The target is Immunity protein 8, from Eubacteriales.

Target sequence: MEDIFYLSTKKINVKDINKIAEKVNVKSTFIPKTLDVLEIEYCDGITASWFNMSLCEFQEPEDEKFLNDNKIEAVFCISHHPRNLKIIMPHIKNVLKEYGGWIGNDNEKFQPWFNLENIESFEYQI

Starting binder sequence: VDEEKAEFLEKLREAYLELVKDAVESGNSGESIAKIARFLRLLPDLFHHFDSMIERKERRRNR

In silico complex, binder last:
């Protein structure tokens, strides 16, 4: 189980990610109540979970500045099995196309970042 | 951490109980039972996310 991050410039939630999942004809989706998570079954046995990260995870002044400087309005953690990332990529690309932003990594300031224009560099590495 | 874990577990309990409520109201329909099973299969990811969230918050506090 590995984590990558979607950094959105739009104020969106898991329901907005789900609308894009419907466009790419995923097998099924699940949003349990009280939890800010969307589980997507992309095809048989291939799932990933999108967690909408709470703003309280970014309460430190340096984090608030980081979010403000980059106009980031929402952050999602995408938990996936490494072998499945190629199957998830069409959904990710459509999310980037619709809402903009970046795919980032589990590092300081989520570096490195990839947008729709250079996401192929990220794909090549998987 | 202990208070955050208790809040997380309460949210899990609430999500689970809501699925059980939906199943009872539907007469234990196949769809409602499948959602309960799906939630249970999601639990490892939910705990992974919680643990990772705590670790990231601690890293951010310590820089």
């Amino acid at each position: 189980m590995e984590d990558i991050f979607y950094l959105s410039t739009k104020k969106i939630n898991v329901k907005d990610i789900n609308k894009i999942a419907e466009k790419v004809n995923v097998k099924s989706t699940f949003i349990p109540k009280t939890l800010d998570v969307l589980e997507i079954e992309y095809c048989d046995g291939i799932t990933a979970s999108w967690f909408n990260m709470s703003l309280c995870e970014f309460q430190e002044p340096e984090d608030e500045k980081f979010l403000n400087d980059n106009k980031i309005e929402a952050v999602f953690c995408i938990s996936h099995h490494p072998r499945n990332l190629k199957i998830i990529m069409p959904h990710i690309k459509n999310v980037l196309k619709e809402y903009g932003g970046w795919i980032g990594n589990d590092n300081e300031k989520f570096q490195p970042w990839f947008n729709l224009e250079n996401i192929e560099s990220f794909e090549y590495q998987i | 951490v202990d208070e955050e874990k208790a809040e997380f577990l309460e949210k899990l309990r609430e999500a689970y109980l809501e699925l059980v409520k939906d199943a009872v109201e539907s007469g234990n329909s196949g769809e409602s039972i499948a959602k309960i099973a799906r939630f249970l299969r999601l639990l490892p990811d939910l705990f992974h996310h919680f643990d990772s969230m705590i670790e990231r918050k601690e890293r951010r506090r310590n820089r």

Every structure and binding effect described here is a computed prediction, and none has been measured.

## Mutant 1: D45E

What happens when an acidic side chain in the binder's second helix grows by one carbon?

Result: D45E is predicted to be tolerated, with no real change, and the parent sequence stays as it is. D45 only grazes target M1, S49 and F51, whereas E45 hydrogen bonds to S49 and rests against F51. Binder R63 meanwhile loses its salt bridge to target E62, which may offset the gain.

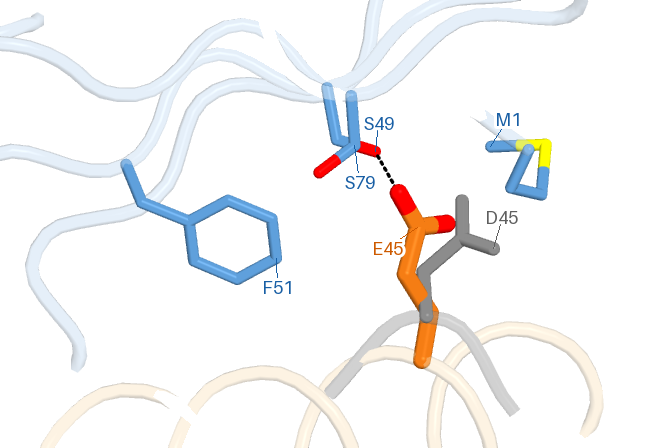
D45E is shown with the old side chain in gray, the new one in orange and target M1, S49, F51 and S79 in blue. Dashes in these pictures mark polar contacts in a single prediction; some don't hold up in repeat predictions, and the text doesn't count them.

## Mutant 2: L12Q

Can a polar glutamine stand in for a leucine in the first helix?

Result: L12Q is predicted to be severely damaging and is discarded. L12 lies against target L35, and the mutant cannot be placed reliably on the target. The likely cause is that an amide makes a poor partner for a hydrophobic leucine.

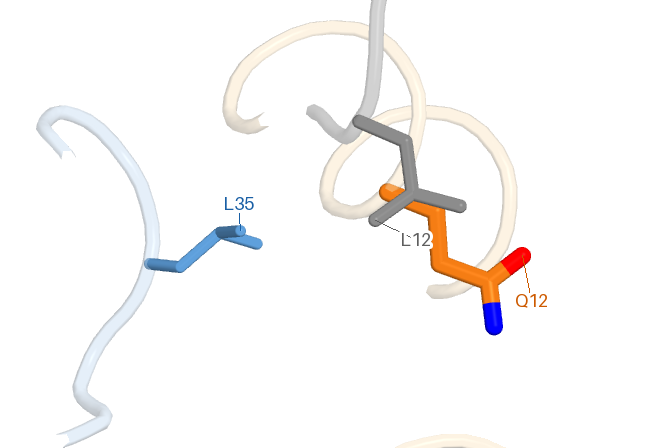
L12Q, overlaid on the parent's pose, is shown beside target L35.

## Mutant 3: L46N/K57M

What if the second helix gives up a hydrophobic side chain at one position and gains one at another?

Result: The pair L46N/K57M is predicted to be highly damaging, so the parent sequence stands. In the parent, L46 contacts target L35 and F51, and K57 lies against target E57. The mutant has no dependable modelled arrangement. Asparagine may suit the hydrophobic patch poorly, but the effects of the two mutations cannot be separated.

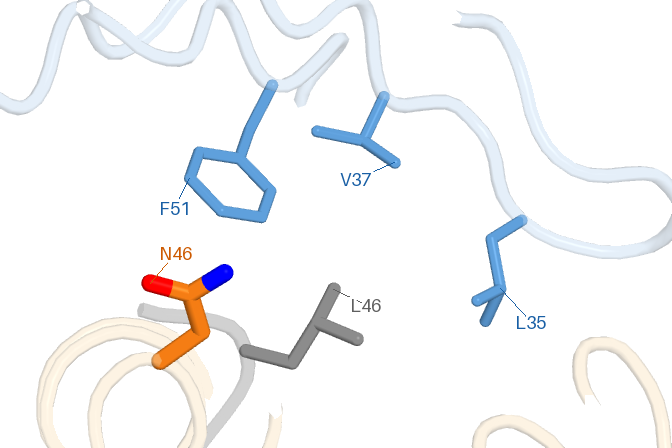
L46N, superimposed on the parent's pose, appears with target L35, V37 and F51.

## Mutant 4: E14R/L19K

How does the first helix take two new positive charges?

Result: E14R/L19K is predicted to be very damaging, and neither mutation is kept. The parent's E14 touches target T34 and its L19 meets target F30, while the mutant's position on the target is uncertain. Putting a charge in place of leucine beside the aromatic ring is a plausible cause, though E14R may also contribute.

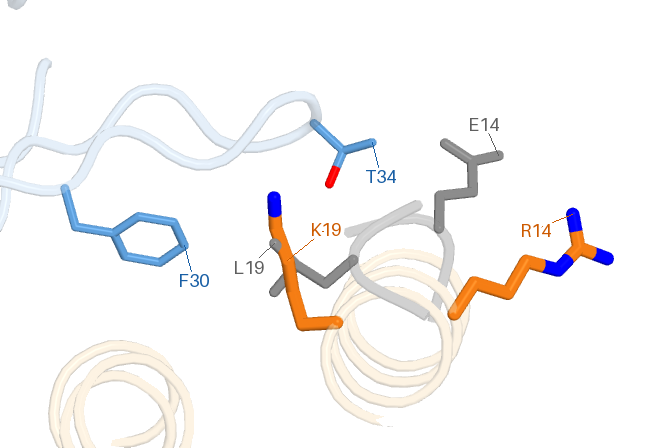
L19K and E14R are shown with target F30 and T34.

## Mutant 5: F39V

Can a small hydrophobic residue do the work of an aromatic ring in the second helix?

Result: F39V is predicted to be severely damaging and is set aside. F39 nestles against target F30, P32 and L35, and with valine no convincing complex emerges. Valine is probably too short to span that surface, and its branching near the backbone is also less favorable in a helix.

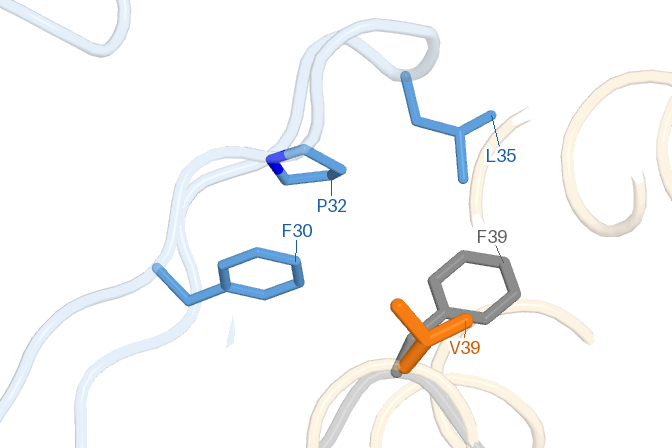
F39V is drawn alongside target F30, P32 and L35.

## Mutant 6: H48R

What follows when a histidine in the second helix becomes arginine?

Result: H48R is predicted to be advantageous, and this mutant becomes the parent sequence. H48 only brushes target M1 and D3. R48 lies along M1, forms a salt bridge with D3 and hydrogen bonds to target S79. Its length and dependable positive charge appear to let it engage an acidic group that histidine scarcely reaches.

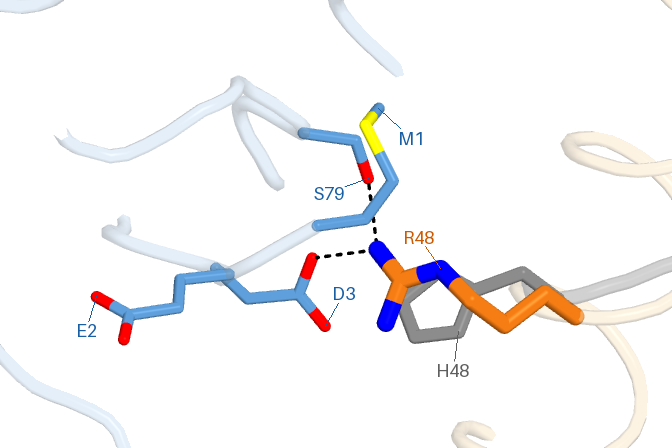
H48R is shown among target M1, E2, D3 and S79.

## Mutant 7: E18D

Does it matter if an acidic residue in the first helix becomes shorter?

Result: The mutation E18D is predicted to be advantageous and joins H48R in the parent sequence. E18 rests against target K33, but in the H48R background it lacks the salt bridge it made in the starting design. D18 keeps the contact and restores the bridge, perhaps because the shorter side chain holds its charge in a better place for the lysine.

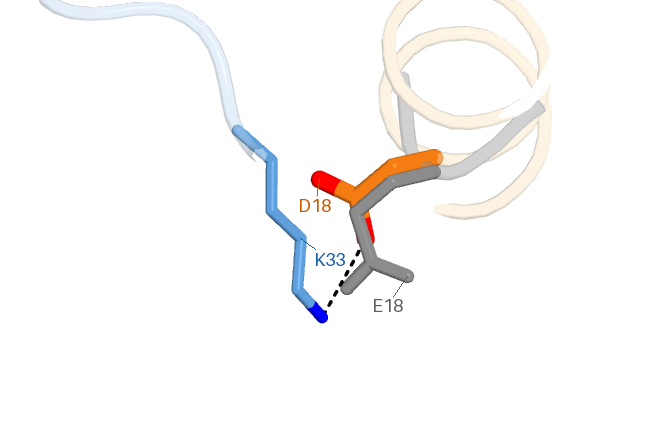
E18D appears next to target K33.

## Mutant 8: R38K

Are arginine and lysine interchangeable at position 38 of the second helix?

Result: R38K is predicted to be damaging, so arginine stays. Both residues hydrogen bond to target S28 and contact target F30, but only R38 forms a salt bridge with target E39. Packing against F30 also shifts, with binder K35 gaining it and binder L42 losing it. Arginine's broad, forked tip probably serves two polar partners more easily than lysine's single amino group.

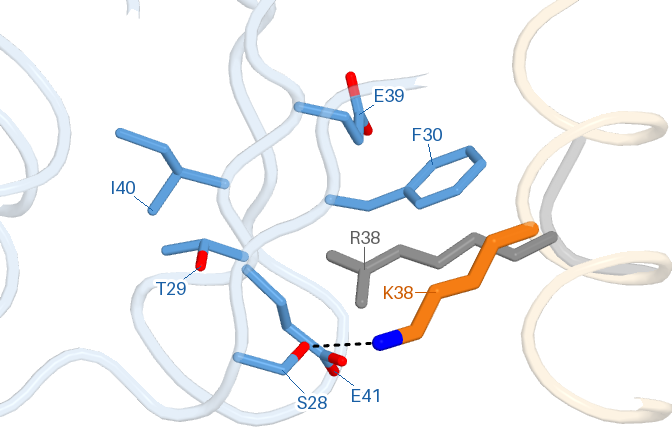
R38K is shown with target S28, T29, F30, E39, I40 and E41.

## Mutant 9: D18N/K35F

What comes of removing a charge from each helix, in exchange for an amide and an aromatic ring?

Result: Together, D18N/K35F is predicted to be strongly damaging and is not carried forward. N18 still touches target K33 but loses the salt bridge, while F35 settles against target F30, which K35 only skimmed. Binder D22 picks up a bridge to K33, and binder K11 stops packing against target T34. The lost charge at position 18 may matter, but neither mutation is tested alone.

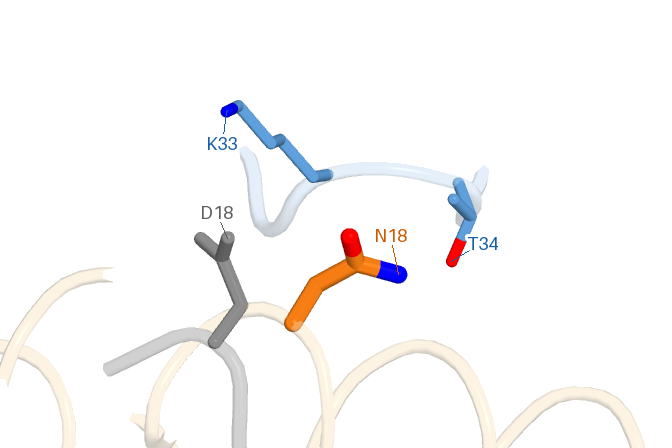
D18N is drawn with target K33 and T34.

## Mutant 10: K11E

How does the binder respond to a charge reversal at position 11 of the first helix?

Result: K11E is predicted to be damaging, and the parent sequence keeps its lysine. The backbone hydrogen bond to target T34 survives, but E11 lacks the packing that K11 makes against that threonine. Binder A15 gains a backbone hydrogen bond to T34, apparently too little to compensate. This suggests that lysine's long hydrocarbon stem is useful here.

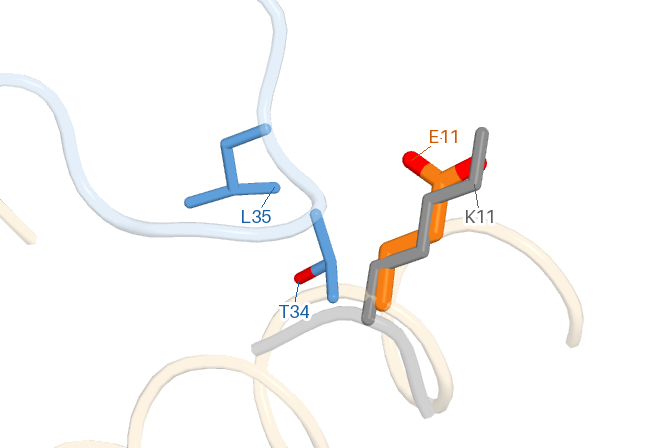
K11E is shown near target T34 and L35.

## Mutant 11: L12E

What does a negative charge do at position 12 of the first helix?

Result: L12E is predicted to be highly damaging and is dropped. The parent's L12 packs against target L35, whereas the mutant finds no trustworthy placement. Glutamine and glutamate both fare badly here, which points to a need for hydrophobic character more than to a problem with charge alone.

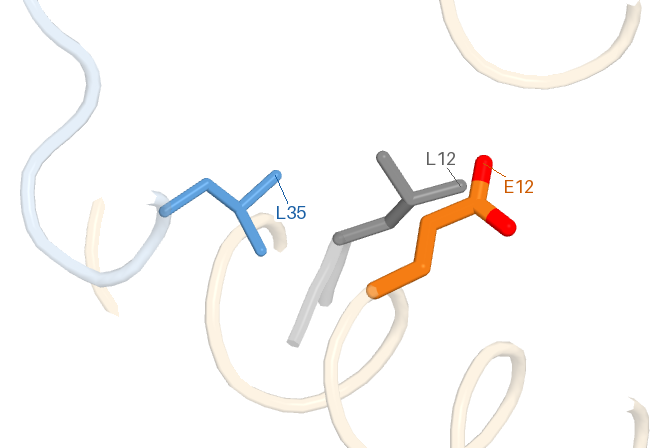
L12E appears beside target L35.

## Mutant 12: D2E/D45V

What if an aspartate near the binder's N terminus lengthens while one in the second helix turns hydrophobic?

Result: D2E/D45V is predicted to be advantageous, and both mutations enter the parent sequence. Binder position 2 has no lasting contact with the target before or after. D45 only grazes target M1, S49, F51 and S79, while V45 packs against M1 and F51. Binder R63 also gains packing against target E62 and E108. Valine's fit with two nonpolar neighbors is an attractive explanation, although its share of the gain is not isolated.

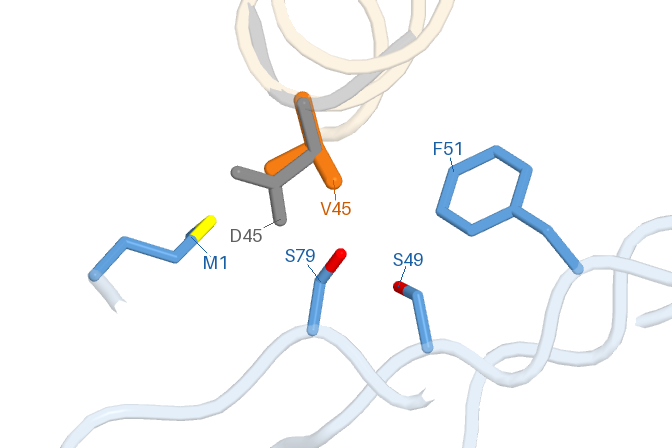
D45V is shown with target M1, S49, F51 and S79.

## Mutant 13: E14S

Can a small serine replace the glutamate at position 14 of the first helix?

Result: E14S is predicted to be tolerated, an essentially neutral change that is not adopted. E14 leans on target T34, which S14 hardly reaches, and binder R60 loses its salt bridge to target E57. Neither contact seems decisive in this setting.

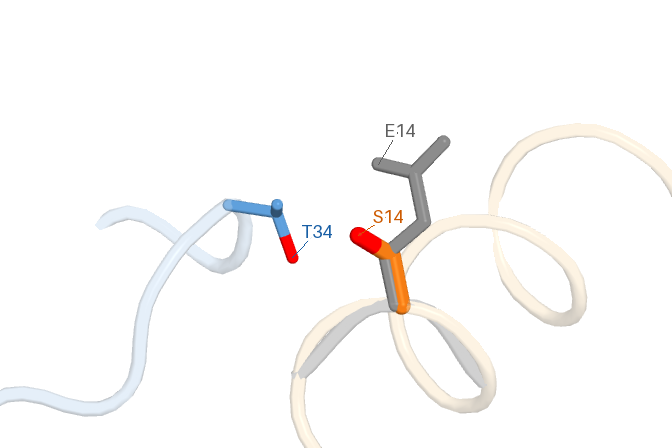
E14S is drawn next to target T34.

## Mutant 14: F8D

What is the effect of trading a phenylalanine early in the first helix for aspartate?

Result: F8D is predicted to be severely damaging, so F8 remains. F8 makes only glancing contact with target L35, and D8 has no consistent partner. Binder K11 and R63 lose packing against target T34 and E62, respectively, while binder L46 gains contact with L35 and binder R59 bridges to target D106. These mixed changes do not explain so large an effect. The ring may help support the binder's own fold.

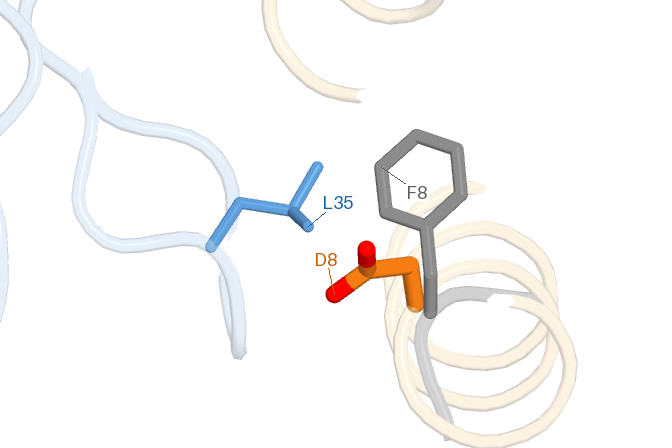
F8D is shown with target L35.

## Mutant 15: I33L

Does moving the branch point of a side chain in the second helix make a difference?

Result: I33L is predicted to be tolerated, bringing no clear gain or loss, and the parent sequence is unchanged. Neither residue makes sustained contact with the target, and their similar size and hydrophobicity presumably let either fill the same role.

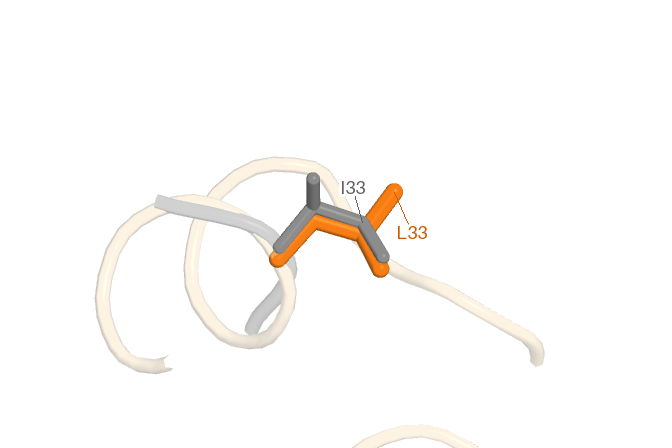
I33L is shown with no target residue close enough to draw.

## Mutant 16: E14P

How does proline fare at position 14 of the first helix?

Result: E14P is predicted to be damaging and is left out. P14 contacts target T34 as E14 does, but binder K11 loses its packing there, while binder L46 gains contact with target V37. Since serine is tolerated, the missing charge is an unlikely cause. Proline cannot donate a backbone hydrogen bond and probably distorts the helix.

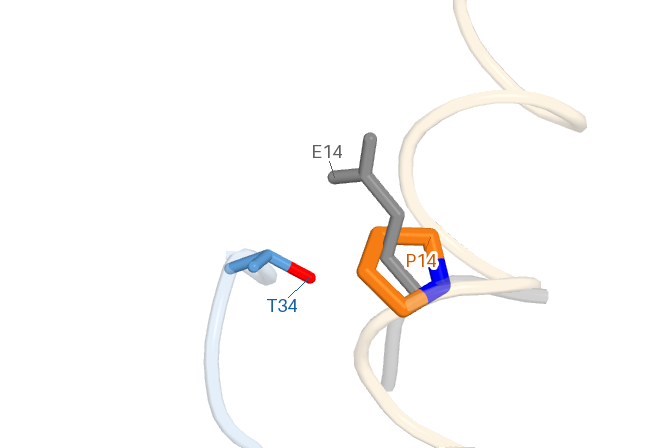
E14P appears alongside target T34.

## What this target wants from a binder

The best design carries D2E/E18D/D45V/H48R. It is predicted to bind far better than the starting design, and its interface is modelled with confidence.

Final binder sequence: VEEEKAEFLEKLREAYLDLVKDAVESGNSGESIAKIARFLRLLPVLFRHFDSMIERKERRRNR

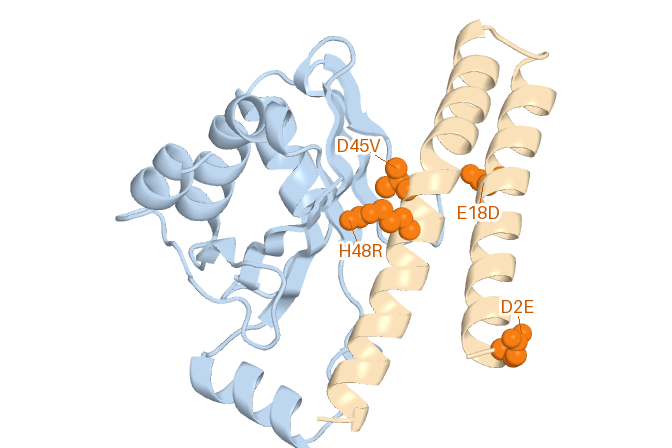
The final complex is shown with the target in pale blue, the binder in pale orange and the side chains that differ from the start as orange spheres.

The predictions favor a hydrophobic center, with binder L12 and A15 against target L35, binder L19 and L42 against target F30, and the large ring of binder F39 across target F30, P32 and L35. Binder V45, L46 and H49 extend this surface over target F51, and binder K11 holds target T34 through packing and a backbone hydrogen bond.

Around that center, they favor complementary charges of suitable reach: aspartate at binder position 18 for target K33, arginine at 38 for target S28 and E39, and arginine at 48 for target D3. Binder R56, R60 and R63 pair with the target's acidic D3, E57, E62, D63, D106 and E108, although no mutant tests them directly.

The predictions leave room for serine at binder position 14 and leucine at 33. They argue against polar residues at 12, valine at 39, lysine at 38, acidic residues at 8 or 11, and proline at 14. Replacing binder L19 or L46 with a polar residue, or neutralizing D18, also looks unfavorable, though that evidence comes only from paired mutations.